Client: The target is an RmlC-like cupin from Mycenaceae, possibly a single domain of it: MLSLVTIVTLASLVGSSWSAAAGSPADVVAKLRDAPTAVDRVNVLAKDEQFVFNFFDPAAKATTGKGGKVILANAATFPAVVGNGAAMAIGILEPCGMNTPHTHPRATEIQYNVNGTIRTGMITENGARFVMTDLKPGEMTIFPQGSIHFQINEGCDPALFVAALNSEDPGALQVAQRFLGLPPDIVAATLGDIGVEEVLGVEAIIPDSVSLGTDECLKRCGLKRTSQPTDQRQPRVSGNAFPSGVTASKWPIASDYKN

The starting nanobody, numbered sequentially along its chain, is: QVQLQESGGGLVQSGGSLRLSCAASRNILDLIYMGWYRQAPGNQRELVASIWVDGSIYYVDSVKGRFTISRDIAENTVYLQMNSLNPEDTAVYYCKGLRAVLPGSENYWGKGTQVTVSS

In silico complex, binder last:
Amino acid sequence: MLSLVTIVTLASLVGSSWSAAAGSPADVVAKLRDAPTAVDRVNVLAKDEQFVFNFFDPAAKATTGKGGKVILANAATFPAVVGNGAAMAIGILEPCGMNTPHTHPRATEIQYNVNGTIRTGMITENGARFVMTDLKPGEMTIFPQGSIHFQINEGCDPALFVAALNSEDPGALQVAQRFLGLPPDIVAATLGDIGVEEVLGVEAIIPDSVSLGTDECLKRCGLKRTSQPTDQRQPRVSGNAFPSGVTASKWPIASDYKN
Amino acid sequence: QVQLQESGGGLVQSGGSLRLSCAASRNILDLIYMGWYRQAPGNQRELVASIWVDGSIYYVDSVKGRFTISRDIAENTVYLQMNSLNPEDTAVYYCKGLRAVLPGSENYWGKGTQVTVSS
Repeated sequence: MLSLVTIVTLASLVGSSWSAAAGSPADVVAKLRDAPTAVDRVNVLAKDEQFVFNFFDPAAKATTGKGGKVILANAATFPAVVGNGAAMAIGILEPCGMNTPHTHPRATEIQYNVNGTIRTGMITENGARFVMTDLKPGEMTIFPQGSIHFQINEGCDPALFVAALNSEDPGALQVAQRFLGLPPDIVAATLGDIGVEEVLGVEAIIPDSVSLGTDECLKRCGLKRTSQPTDQRQPRVSGNAFPSGVTASKWPIASDYKN
Repeated sequence: QVQLQESGGGLVQSGGSLRLSCAASRNILDLIYMGWYRQAPGNQRELVASIWVDGSIYYVDSVKGRFTISRDIAENTVYLQMNSLNPEDTAVYYCKGLRAVLPGSENYWGKGTQVTVSS
């Protein structure tokens, strides 16, 4: 096993990495994951600046939408966390901005509020009560692993939070955006037989994961919701994409189900 | 701690342009956020445009395409270029700065500059 699998794996990596990615983030992560010990992982990261992540670096990757952005330091964006079971995020919620209901499949999240008041809510599992809080600056909350939770800025100024997660690769599952990516007949049945056409209509208007919040907030802050989303029948988040070679036009539509 | 002073307001005809300036008493990179707000009589102060320390910019929809926020780090100044002004843009314009100070943040406001757009 070791001799055959190792030879094939090493040959494939050498053959594919020479042109695109000498010293790329993916190459660094691969070395870190192959390292036998934590000492070896530290030694892979030979430069002190590899242990620093600047959330306000213009080059930092973010999940961005009309409601603001979330900047995540995880294994992909900050390789120093590989093998260490931690990640950190900064969330910026513009006036009336919302990070829509989501879960972290592999992590519990703790959140610390830096600026503004952020309303949060969560549902952990069947049988647990709904929890809702308003976090002021200097306060924290917790979202147990897998809980459905959200953050919303009900104010007319930007809000800022910091989050820590107990996985180097927490993941995210945006509840509405992923649920409506299931087969439309399953979704329709689950929502009380509302009809496939209604399901497809709802999917087409689901916002990005960091969106504008409630109409009451927008009115109170003198903001206007612009035209409805235009991404008809396309998944709004990465991972909802149709299988390779399939487009939204090939997915069944409500007329396919008529008598 | 941080003083902000706006300038550049005035009276302008509909369709005209103005450039507002906000001078800060310290390095603007020490402020994680700077923004322009406006307040018409009888209304709440509302965000217009902002710039984060990483250079990311936000505009409210009502000014997008007409207003441009920018900064000169060497002069510790943030600007708001306002084009295609209409009477609905009439307000006192305020500069705001945000500094992260444990356990949360400090917010700094300028005294405001009047912008009046005549029809």

Consultant: Every structure and binding outcome here is a prediction from a modelled interface, not a measurement.

Client: What does L98M do in the nanobody's CDR3?

Consultant: It is predicted to strengthen binding. Leucine rests against the target's N115, and so does methionine. The unbranched, more flexible side chain may fit that surface more easily, though the contacts show no difference. This becomes the working design.

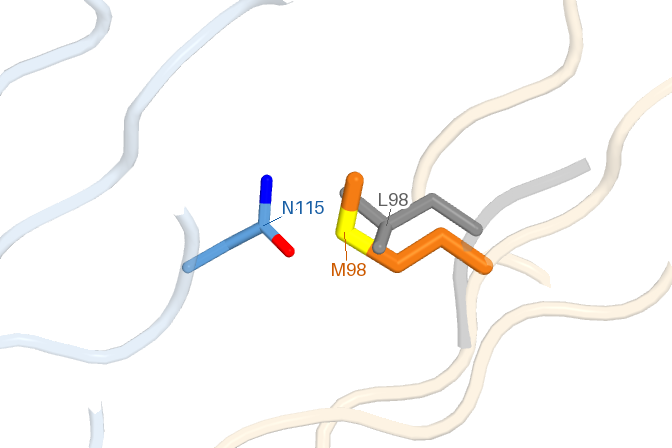
L98M beside the target's N115, with the old side chain gray, the new one orange and target residues blue. Throughout, dashed lines are the polar contacts of just the one model drawn; the text follows the consensus of the predictions, so the two can differ.

Client: And Y58R, in CDR2?

Consultant: The variant ranks far lower. The binder's Y58 lies against the target's E94 and P95, and with arginine there is no reliable pose. A positive charge near E94 might look attractive, but the flat ring probably matters more. We keep tyrosine.

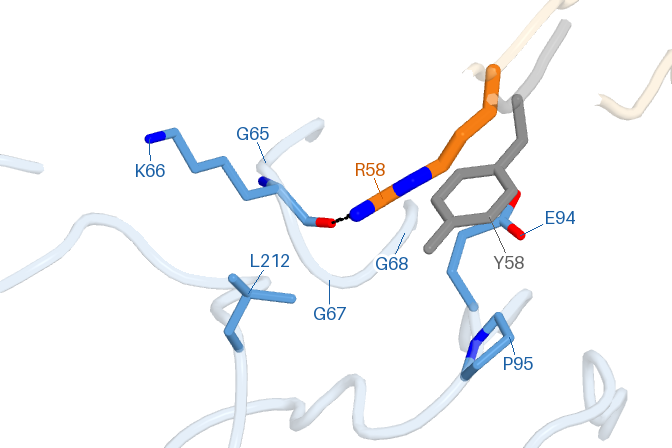
Y58R with nearby target residues, including E94 and P95.

Client: How does I32T/D54K fare?

Consultant: It is predicted to bind far worse, so both mutations are dropped. I32 in CDR1 and D54 in CDR2 sit against the target's F56, and D54 forms a salt bridge with the target's K69. The variant has no dependable placement. Lysine could repel K69 and threonine offers F56 less nonpolar surface, but I cannot separate the effects.

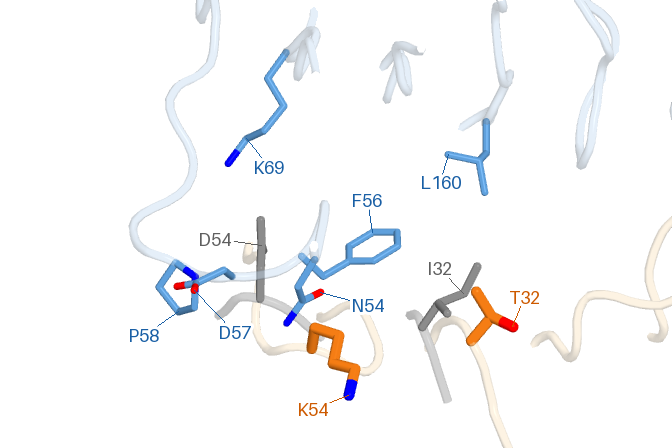
I32T/D54K near the target's F56 and K69.

Client: What about S50R/S105R?

Consultant: The modelled interface deteriorates sharply, and the working design stays. S50 in CDR2 only grazes the target's E94, while S105 in CDR3 nestles against the target's N115 and hydrogen-bonds to it. With the arginines, the binder's position is uncertain. Either long, charged side chain could crowd a space that suits serine.

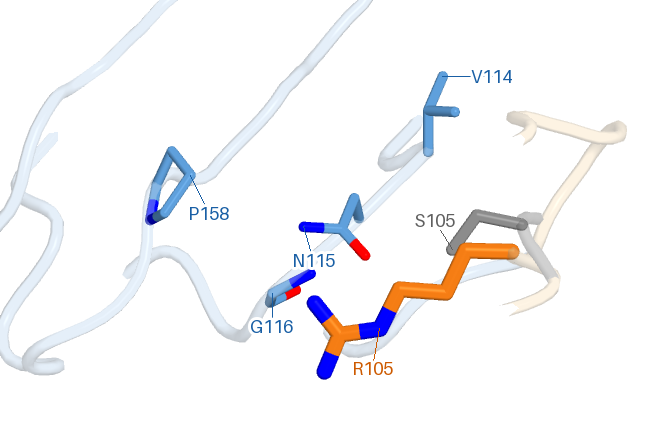
S105R laid onto the earlier design's pose, near the target's V114 and N115.

Client: What happens with W52F in CDR2?

Consultant: It ranks much lower. Both rings contact the target's I92 and P158, but phenylalanine lacks the indole NH and loses the hydrogen bond to the target's E94. The binder's S105 also loses hold of N115. Tryptophan stays, and it seems to supply polar anchoring as well as bulk.

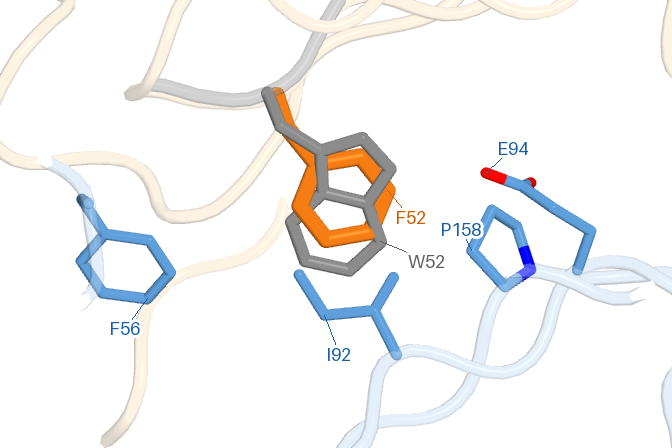
W52F among the target's F56, I92, E94 and P158.

Client: And Y58D?

Consultant: This is predicted to weaken binding greatly and is set aside. The ring that covers the target's E94 and P95 is gone, and no trustworthy pose emerges. Aspartate might repel E94, but arginine fares badly too, so the missing aromatic surface is the likelier shared cause.

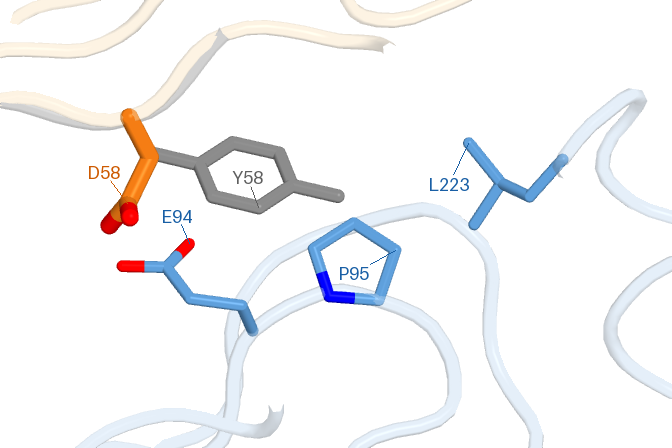
Y58D laid onto the earlier design's pose, near the target's E94, P95 and L223.

Client: How about V53I/P103Q?

Consultant: The pair ranks lower and is not kept. In CDR2, isoleucine meets the target's F56 just as valine does. In CDR3, P103 makes a backbone hydrogen bond to the target's Y112, whereas glutamine only brushes Y112 and G138. The binder's L102 takes over the backbone bond, and its D61 loses a hydrogen bond to the target's T226. Proline may help shape the loop, though either mutation could be responsible.

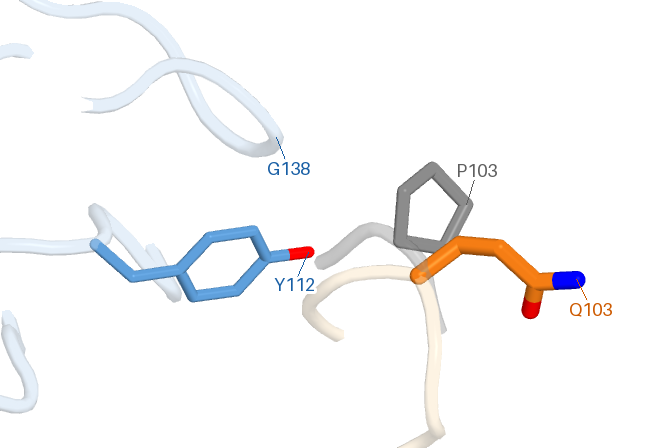
P103Q beside the target's Y112 and G138.

Client: What comes of S105F/N107S, both in CDR3?

Consultant: Predicted binding is far weaker, so we keep neither. Originally S105 hydrogen-bonds to the target's N115 and N107 lightly touches it, but the variant cannot be placed with confidence. Phenylalanine may be too large here, although the second mutation clouds that reading.

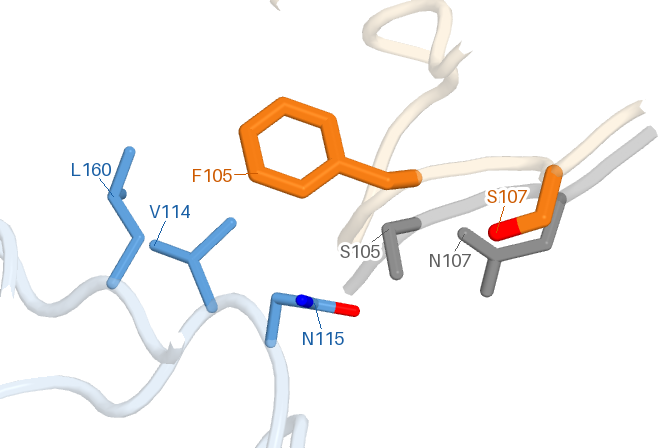
S105F/N107S near the target's V114, N115 and L160.

Client: And K96Y/S105K in the same loop?

Consultant: The variant ranks far below the working design, which stands. The binder's K96 has only slight contact with the target's D157 at this stage, while S105 sits against N115. The new pose is unreliable. Removing a positive charge near D157 could hurt, as could another long side chain at 105.

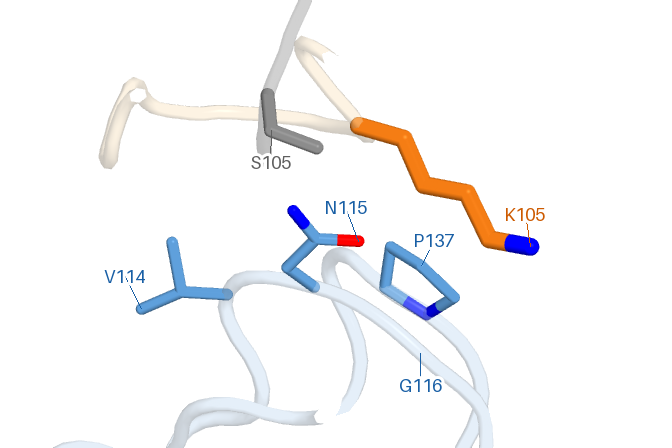
S105K near the target's V114, N115, G116 and P137.

Client: What does D54N do?

Consultant: The modelled interface deteriorates badly, so aspartate stays. D54 contacts the target's F56 and pairs with its K69, while asparagine yields no convincing pose. The side chains are nearly the same shape, which points to the negative charge as the important feature.

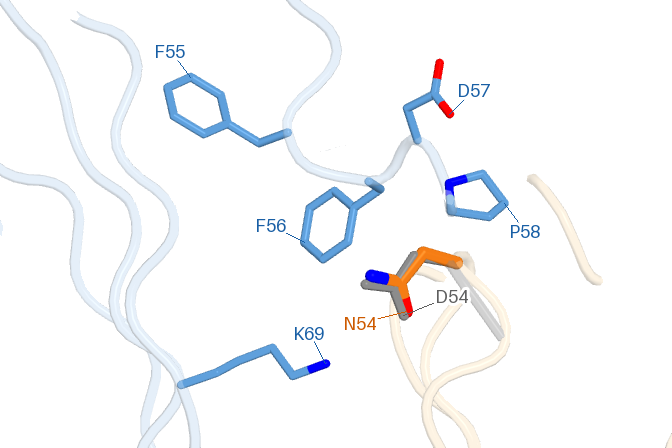
D54N near the target's F56 and K69.

Client: What about Y33W, in CDR1?

Consultant: It is predicted to bind better and joins the working design. Either ring lies against the target's P158, and the broader indole may cover the proline more fully. The binder's W52 also gains contact with the target's L160. S105 loses its hydrogen bond to N115, so that bond appears dispensable.

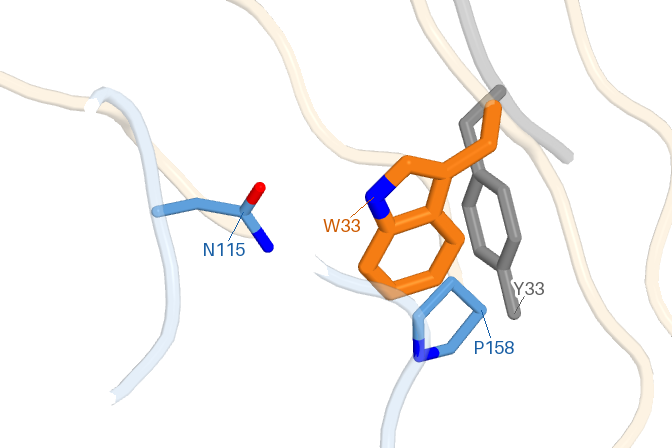
Y33W beside the target's N115 and P158.

Client: How does G104S/S105A fare in CDR3?

Consultant: The modelled interface improves, and both mutations carry forward. G104 only skims the target, whereas serine settles against the target's P137. S105 by now has just faint contact with the target's V114 and N115. Alanine fits against both and makes a backbone-to-backbone hydrogen bond with V114.

The binder's L102 also gains contact with Y112, and its N107 hydrogen-bonds to N115, although a K96 salt bridge to D157 is lost. Small side chains may let the loop lie closer to the target's strand, but neither mutation can take the credit alone.

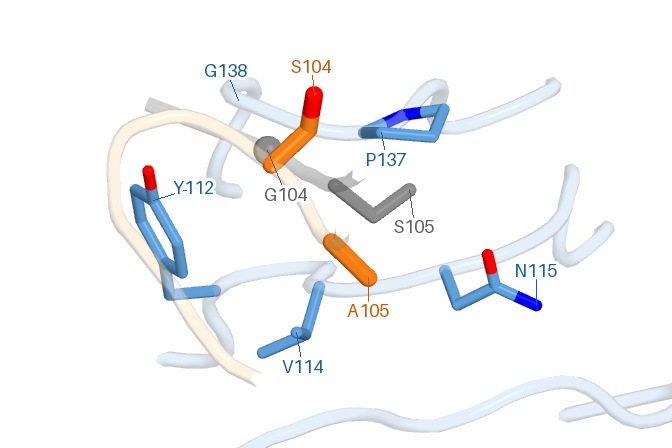
G104S/S105A among the target's Y112, V114, N115, P137 and G138.

Client: And D54S/P103W?

Consultant: It ranks far lower and is discarded. Serine still touches the target's F56 but gives up the salt bridge to K69. Tryptophan keeps the backbone bond to the target's Y112 and leans against that residue, and the binder's W52 reaches F56. However, L102 comes away from Y112, and S104 from P137. The lost charge fits the D54N result, though a disturbed CDR3 may contribute.

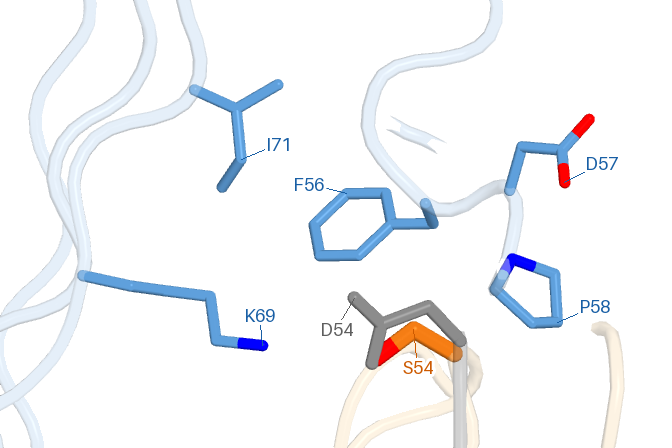
D54S near the target's F56 and K69.

Client: What is the effect of K96W?

Consultant: Binding is predicted to weaken sharply, so lysine remains. It makes only marginal contact with the target's D157, yet tryptophan leaves the pose in doubt. That light contact does not explain so large a drop. A bulky ring may crowd the base of CDR3, or the charge may matter without a steady salt bridge.

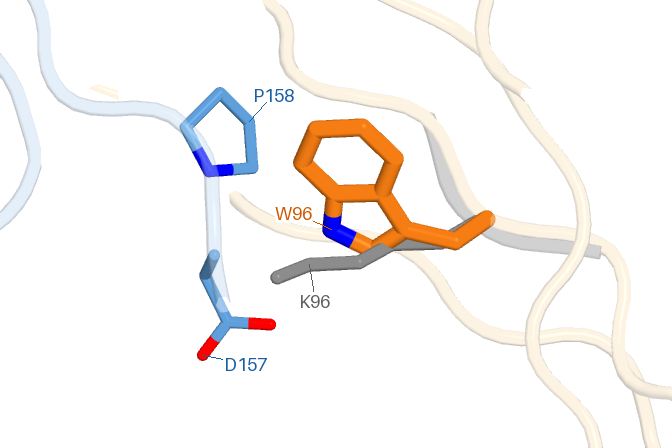
K96W laid onto the earlier design's pose, near the target's D157 and P158.

Client: And E106K, in CDR3?

Consultant: It ranks about the same. Neither glutamate nor lysine makes a lasting contact with the target, which probably explains why reversing the charge matters so little. The working design is unchanged.

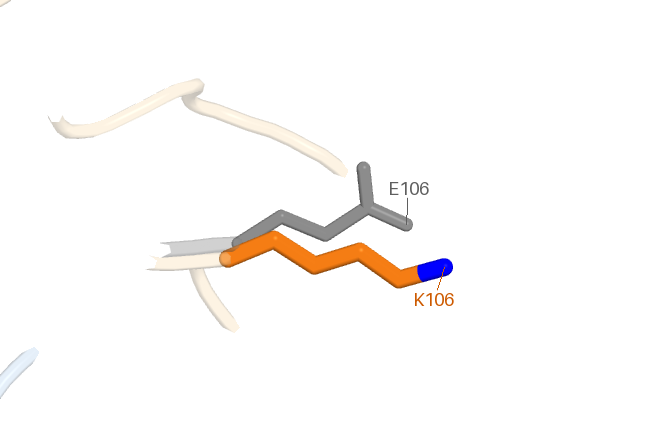
E106K, with no target residue close enough to be drawn.

Client: Which design is best overall?

Consultant: The one carrying Y33W/L98M/G104S/S105A, which ranks far above the start and has a confidently predicted interface: QVQLQESGGGLVQSGGSLRLSCAASRNILDLIWMGWYRQAPGNQRELVASIWVDGSIYYVDSVKGRFTISRDIAENTVYLQMNSLNPEDTAVYYCKGMRAVLPSAENYWGKGTQVTVSS

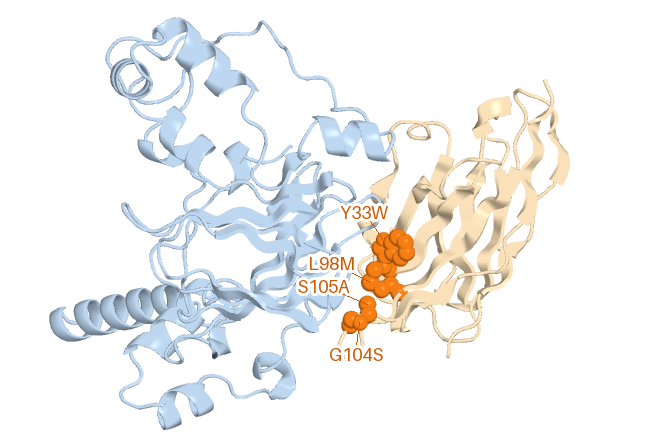
The final complex, with the target pale blue, the binder pale orange and side chains that differ from the start as orange spheres.

Client: So what does this target want from a binder?

Consultant: The predictions favor aromatic side chains around its prolines: tryptophan at binder position 33 against P158, tryptophan at 52 against I92 and P158 with a hydrogen bond to E94, and tyrosine at 58 over E94 and P95. They also favor a negative charge at 54 facing the target's K69, with the binder's I32 and V53 against F56. The framework's Y37, L47 and V60 meet the target's D157, P95 and L223 throughout as untested supporting contacts.

In CDR3, they favor methionine at 98, lysine at 96 and, tentatively, proline at 103. Serine at 104 and alanine at 105 do well together, lying close to the target's P137, V114 and N115. The modelled results argue against neutralizing or reversing the charge at 54, shrinking the ring at 52, swapping the ring at 58 for a charged side chain, or putting an aromatic at 96. Bulk at 105 also looks unfavorable, though it only appears alongside other mutations.